Target, a DUF3006 domain-containing protein: MKSYMTIDRIEGKFAICELEFISTEQSAEVDYWERDTEMIDVPTAMLKDPEQGDVFMVEHEKETLYRIYGKDNEEKRRRIEALKAIMG

Starting nanobody, numbered sequentially along its chain: EVQLVESGGGLVQAGGSLRLSCAASGFTLSDYFITWYRQAPGKEREWVAAISRDGRLIYADSVKGRFTISRDNSKNTVYLQMNSLKPEDTAVYYCNVLAGPDSPTDDEYWGQGTQVTVSS

In silico complex, binder last:
């Protein structure tokens, strides 16, 4: 399953990430702040230039990550705009 | 004293298999995030497989379905089973051990590496 993984924060040599359990195709139908997630620790060395708030696309089955894609800056922008709309 | 010792490398023909071991002494492997890296001549070092403290597995796309990482806590050892080997897998393989973000230390350990050579 291809899903989004978002960096909550960087702690030392790890990115503390939220792994989403719905597919990227289904993500447009569910508010991202209401999705089921699991917090996982990923070494920053496995990610390209990770920063807080970055959105990565990943492929996983259950608890196994099979692929970490690059950043999805379009999805990051969509999420930032969605948050501004509800805080406004 | 803290040590990581890789073993199991060697020369194998394409399509063959090897099992690498990373044996730890001086600390408990299951308390750490463990990653196998490799570095081919003229290339940057790259990660290939990892196992988290709670057993979550991560694989690079290039080895998915061919390599399997596992941990034997009774032997304080991590394994990399490499099947269907290709000449592109030729590299020095390194075991990396990294303390978690909740650890009071920034401990990181590397083994010395074991050479894997896959002939065509």
């Amino acid at each position: 399953m291809k899903s989004y993984m978002t960096i909550d924060r960087i702690e030392g040599k790890f990115a503390i990430c939220e792994l989403e359990f719905i597919s990227t195709e289904q993500s447009a139908e569910v508010d991202y702040w209401e999705r089921d997630t699991e917090m996982i620790d990923v070494p920053t060395a496995m990610l390209k230039d990770p920063e807080q708030g970055d959105v990565f696309m990943v492929e996983h089955e259950k608890e196994t990550l099979y692929r970490i894609y690059g950043k999805d800056n379009e999805e990051k922008r969509r999420r930032i705009e969605a948050l501004k709309a509800i805080m406004g | 004293e803290v040590q990581l010792v890789e073993s199991g490398g060697g020369l194998v023909q394409a399509g063959g298999s090897l099992r690498l071991s990373c044996a730890a002494s001086g600390f408990t492997l299951s308390d750490y995030f463990i990653t196998w890296y490799r570095q081919a001549p003229g290339k940057e070092r790259e990660w290939v497989a990892a196992i988290s403290r709670d057993g979550r597995l991560i694989y690079a796309d290039s080895v998915k379905g061919r390599f399997t990482i596992s941990r034997d806590n009774s032997k304080n050892t991590v394994y990399l089973q490499m099947n269907s080997l290709k000449p592109e897998d030729t590299a020095v393989y390194y075991c990396n051990v990294l303390a978690g973000p909740d650890s009071p230390t920034d401990d990181e350990y590397w083994g010395q590496g074991t050479q894997v050579t896959v002939s065509s």

All structures and binding changes here are computed predictions, not measurements.

## Y59K and L98Y

The starting design is the first reference. Binder Y59 lies against target T64 and Y66 and hydrogen-bonds to L65, backbone to backbone; binder L98 touches target K13, F14 and P43. Should we expect Y59K with L98Y to weaken binding?

Yes, much weaker binding is expected. The variant has no reliable pose, and neither edit can be singled out.

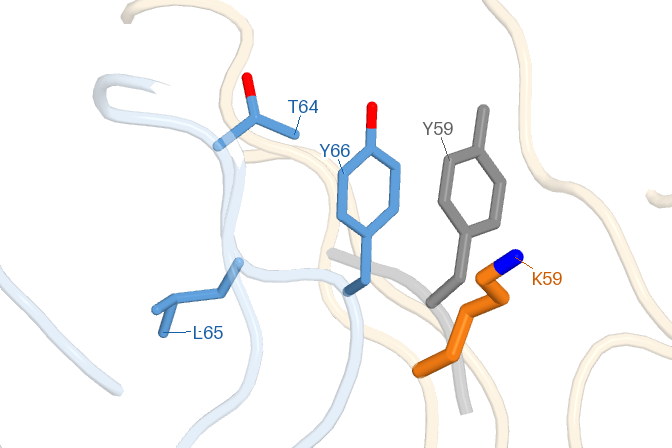
Y59K beside target T64, L65 and Y66, with the old side chain gray, the new one orange and target residues blue. These views use one predicted model apiece and draw its polar contacts as dashes; the description keeps to bonds found in a majority of the models.

## F33L and L57E

Binder F33, in CDR1, rests on target F14, P43 and M46, while binder L57, in CDR2, pairs with the backbone of target L65. Is the binder worse after F33L and L57E?

Yes, it is predicted to bind far worse, with no dependable placement. Taking a ring from a nonpolar patch may be costly, as may the added charge.

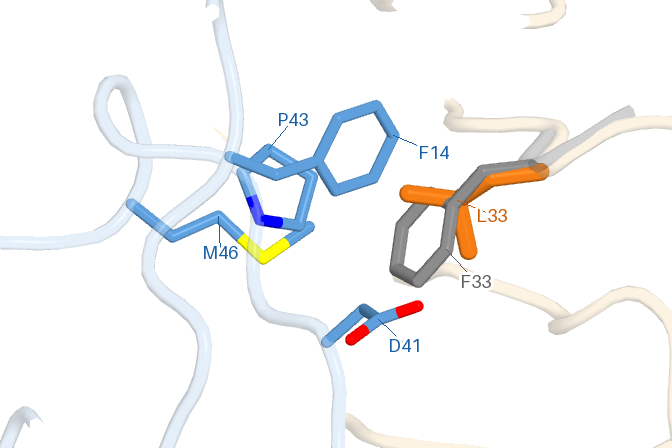
F33L laid onto the reference pose, near target F14, P43 and M46.

## F33I and Y59N

These binder rings cover separate target patches, F33 around F14 and Y59 around Y66. Will F33I with Y59N engage the target more strongly?

No, modelled binding is far weaker and the pose uncertain. Both patches may lose packing.

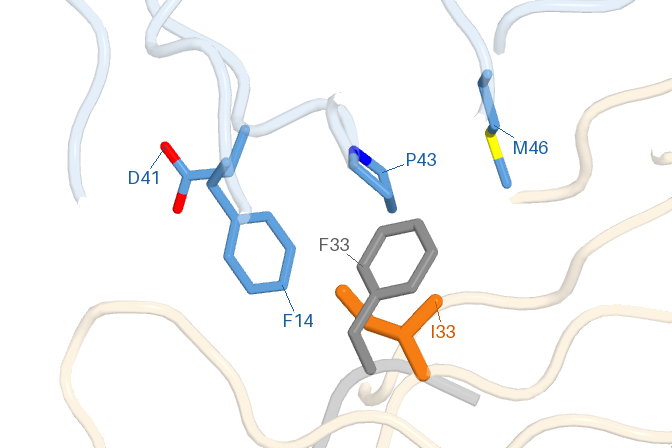
F33I beside target F14, P43 and M46.

## F33H and A99F

Binder F33 sits firmly on target F14, which binder A99 in CDR3 only grazes. Would F33H with A99F leave binding unaffected?

No, predicted binding drops. Binder H33 keeps target F14 and P43 but loses M46, and binder F99 still only grazes target F14. Binder P101 also leaves target D41. The smaller, more polar histidine may cover this patch less well.

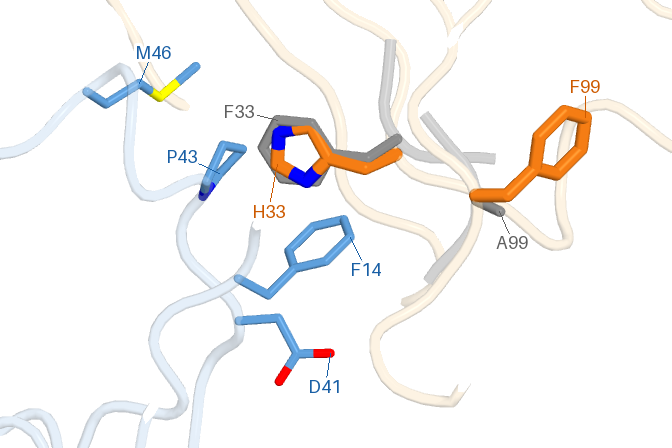
F33H and A99F near target F14, D41, P43 and M46.

## D106G and E108I

In the binder's CDR3, D106 brushes target K13 and binder E108 forms a salt bridge with it. Given D106G and E108I, would the binder hold on more firmly?

No, its computed hold is far weaker, and no clear pose emerges. Removing both acids near the lysine is a plausible cause, though glycine may also loosen the loop.

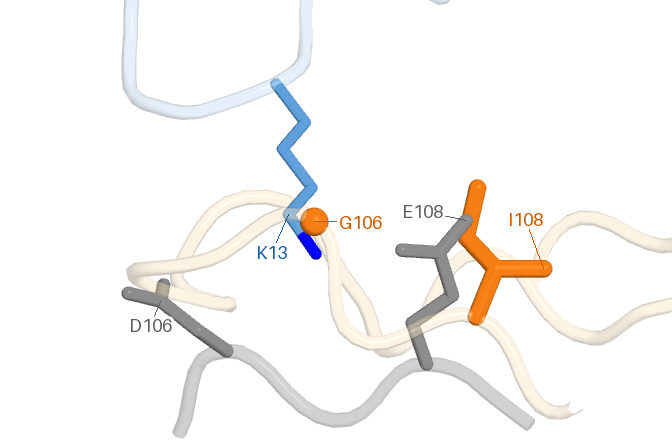
D106G and E108I laid onto the reference pose, near target K13.

## I58L

Binder I58, in CDR2, nestles against target M46 and L65. Does I58L help or hurt?

Neither: predicted binding is about the same, and the reference stays. Binder L58 loses target M46 but keeps L65 and gains a backbone hydrogen bond to it, perhaps an even trade.

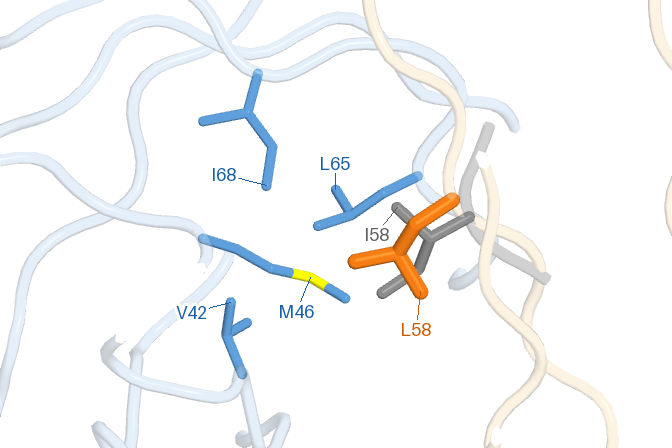
I58L among target V42, M46, L65 and I68.

## F33W and Y59I

Binder F33 touches target F14, P43 and M46, and binder Y59 touches target T64 and Y66. Should we anticipate weaker binding from F33W with Y59I?

No, comparable binding is anticipated, so the reference stands. Binder W33 exchanges target M46 for packing and a hydrogen bond with D41, which also gains a salt bridge from binder R56. Binder I59 keeps target Y66 and the L65 backbone bond but loses T64. Gains and losses may cancel.

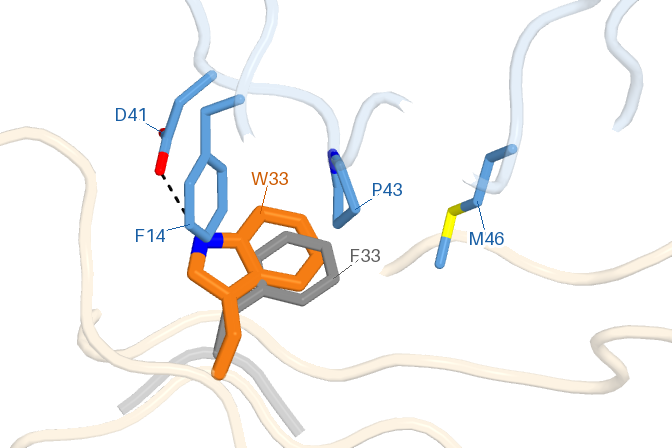
F33W beside target F14, D41, P43 and M46.

## F33N

The ring of binder F33 covers nonpolar target F14, P43 and M46. Is the binder worse after F33N alone?

Yes, it is predicted to be far worse, and cannot be placed reliably. A small polar amide is probably a poor partner for this surface.

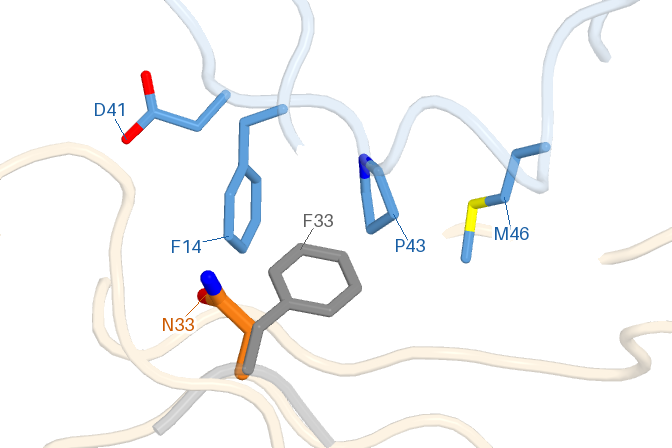
F33N near target F14, P43 and M46.

## F33G and L98P

Binder F33 and L98 share target F14 and P43. Will F33G with L98P strengthen binding?

No, computed binding is much weaker, without a trustworthy pose. Glycine removes the side chain and proline restricts the backbone, so the shared packing may collapse.

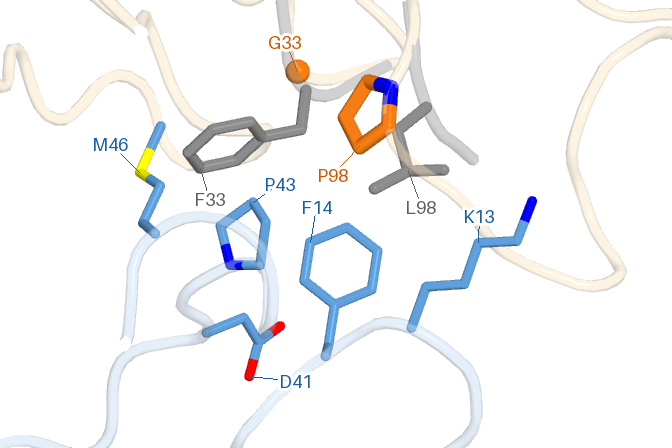
F33G and L98P laid onto the reference pose, near target K13, F14, P43 and M46.

## F33I

Binder F33 offers a flat, hydrophobic face to the patch around target F14. Is it true that F33I alone leaves binding unaffected?

No, predicted binding falls sharply and the pose is unresolved. Hydrophobicity alone seems insufficient: branched isoleucine lacks the ring's reach and shape.

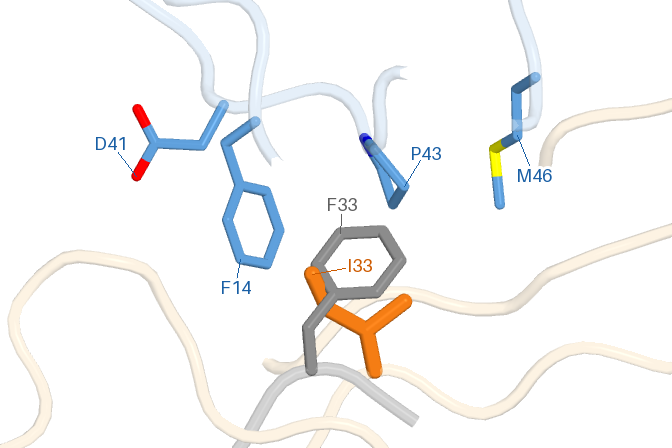
F33I near target F14, D41, P43 and M46.

## F33H and L98E

Binder F33 and L98 both meet target F14, and the leucine also reaches target K13. With F33H and L98E, would the binder grip more firmly?

No, the modelled grip is far weaker, with no settled pose. Histidine does less harm when paired with A99F, which suggests that glutamate suits this largely nonpolar site poorly despite the nearby lysine.

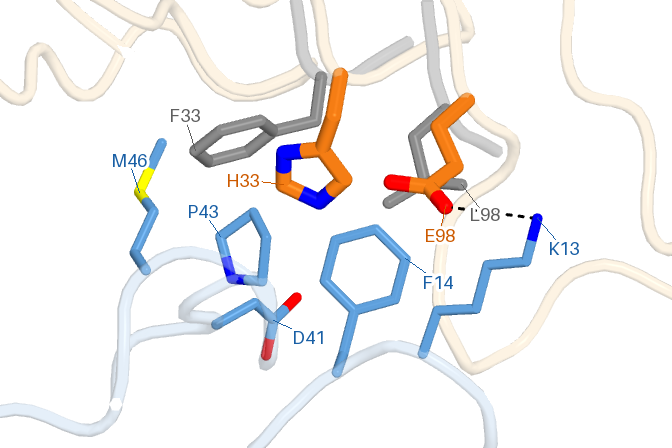
F33H and L98E near target K13, F14, P43 and M46.

## Y59I

Binder Y59, in CDR2, lies along the target strand from T64 to Y66. Does Y59I alone help or hurt?

It helps predicted binding, and this variant becomes the reference. Binder I59 keeps the same contacts, while binder D61 gains a backbone hydrogen bond with target Y66. Binder K64 switches its salt bridge from target E59 to E61; binder F33 loses target M46, and binder R53 loses its bridge to target D41.

Isoleucine favors extended backbones and may improve strand pairing. The result also implies that F33W offsets this gain when the two are combined.

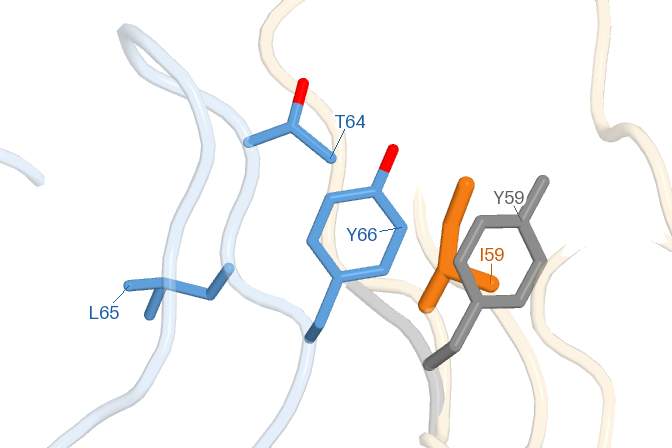
Y59I beside target T64, L65 and Y66.

## A50Y and R56K

In CDR2, binder A50 scarcely reaches target M46. Binder R56 now forms salt bridges with target E38 and E63, touches I40 and bonds to the M39 backbone. Would one expect A50Y with R56K to bind less well than the reference?

No, better binding is expected, and both edits join Y59I in the reference. Binder Y50 covers target P43 and M46 and hydrogen-bonds to the D41 backbone. Binder K56 retains target E38 and I40, and binder I58 gains target I40 and V42, although binder F33, T35 and I59 each lose some packing. Filling the space beside alanine plausibly helps, but neither edit is tested alone.

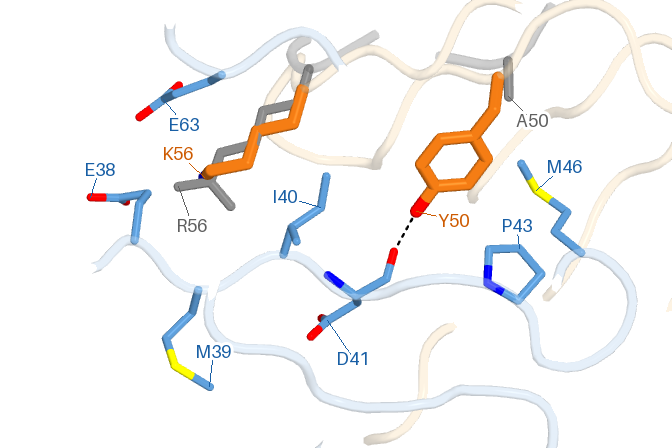
A50Y and R56K near target E38, I40, D41, P43 and M46.

## F33L and E108R

Binder F33 now rests on target F14, and binder E108 still pairs with target K13. Is the binder worse after F33L and E108R?

Yes, it is predicted to bind worse. Binder L33 keeps target F14, but binder R108 finds no lasting partner. Among other shifts, binder L98 loses target F14 and binder P101 trades target I16 for E11. Reversing the charge may unsettle CDR3, though the lost ring could also matter.

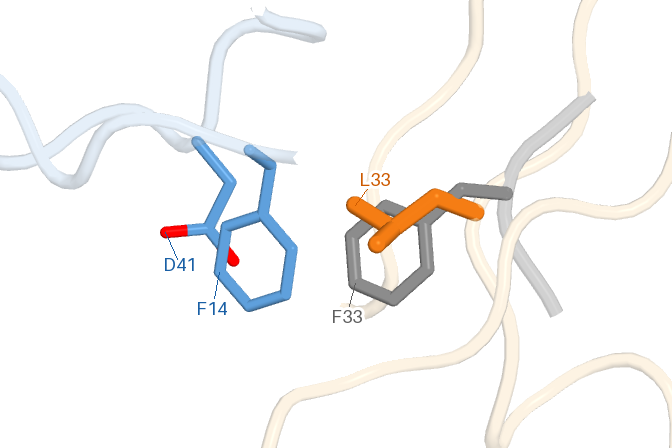
F33L beside target F14 and D41.

## Y50F and I59F

Binder Y50 touches target P43 and M46 and bonds to the D41 backbone; binder I59 meets target L65 and Y66. Will Y50F with I59F engage the target more strongly?

Yes, modelled binding is stronger, making this the reference. Binder F50 keeps its packing without the hydrogen bond, so the hydroxyl appears dispensable. Binder F59 adds target T64. Binder T35 regains target M46 and binder K64 regains target E59, while binder D61 loses its backbone bond. Fuller strand coverage may contribute, but the gain belongs to the pair.

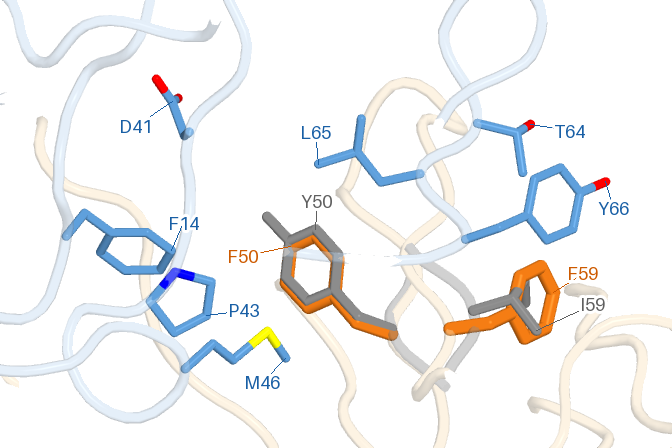
Y50F and I59F near target D41, P43, M46, T64 and Y66.

## L57G and F59M

Binder L57 and F59 both touch target T64 and bond to the L65 backbone, and the ring also meets target Y66. Would L57G with F59M leave binding unchanged?

No, computed binding drops steeply. Both new residues merely skim the strand, their backbone bonds gone, and binder K64 sits near the like-charged target R67. Flexible replacements probably undermine the strand pairing.

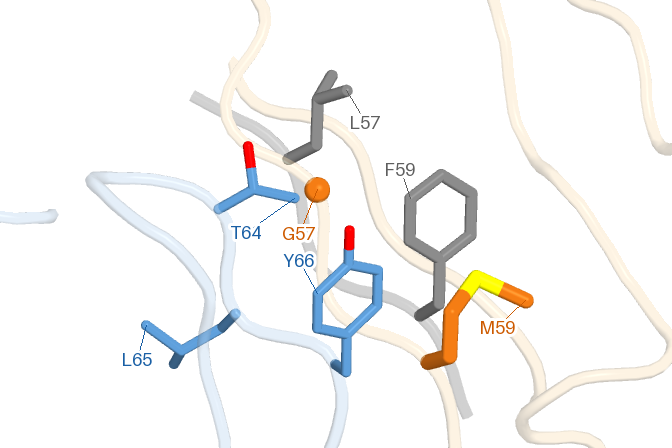
L57G and F59M beside target T64, L65 and Y66.

## F59L

Binder F59 spans target T64 and Y66. With F59L, would the binder hold on more firmly?

No, its predicted hold is weaker. Binder L59 keeps the backbone bond to target L65 but loses T64 and Y66, and binder T35 loses target M46. Since isoleucine can reach target Y66 from here, shape probably matters as well as size.

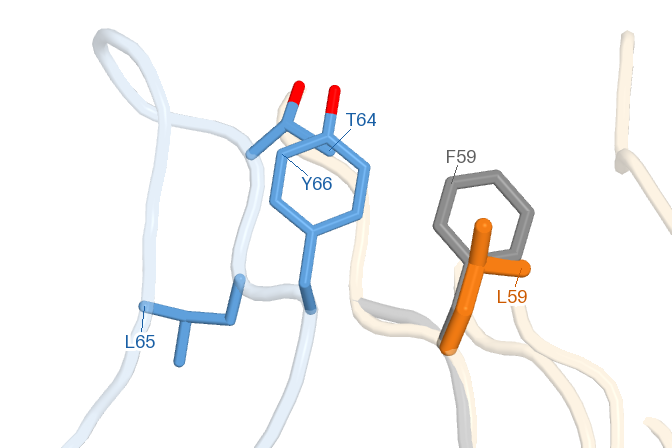
F59L beside target T64, L65 and Y66.

## What this target wants

The best design carries A50F, R56K and Y59F relative to the start, and is predicted to bind far better, with a confidently modelled interface: EVQLVESGGGLVQAGGSLRLSCAASGFTLSDYFITWYRQAPGKEREWVAFISRDGKLIFADSVKGRFTISRDNSKNTVYLQMNSLKPEDTAVYYCNVLAGPDSPTDDEYWGQGTQVTVSS

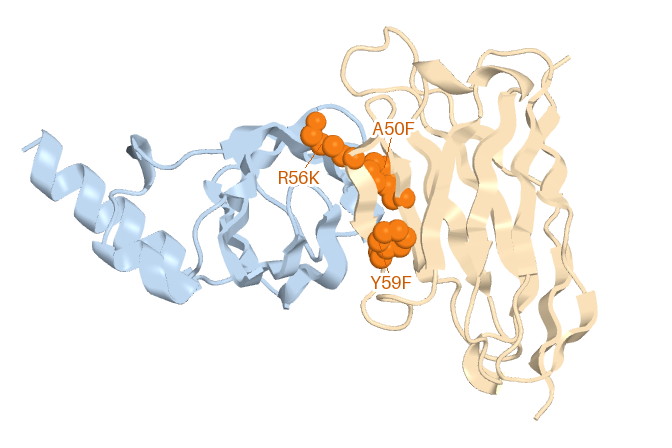
The final complex, with the target pale blue, the binder pale orange and side chains that differ from the start as orange spheres.

The predictions favor nonpolar cover for target F14, P43 and M46, supplied by phenylalanine at binder position 33, an aromatic ring at 50 and leucine at 98. They also favor pairing binder positions 57 to 59 with the target strand around L65, using leucine at 57, isoleucine or leucine at 58, and phenylalanine or isoleucine at 59. Around this core, binder K56, K64 and E108 complement target E38, E59 and K13, respectively.

The predictions argue against asparagine or isoleucine at binder position 33 and leucine at 59. Less certainly, because these edits come in pairs, they disfavor other replacements for binder F33, glycine or glutamate at 57, lysine, asparagine or methionine at 59, replacing L98, and removing the acid at 108.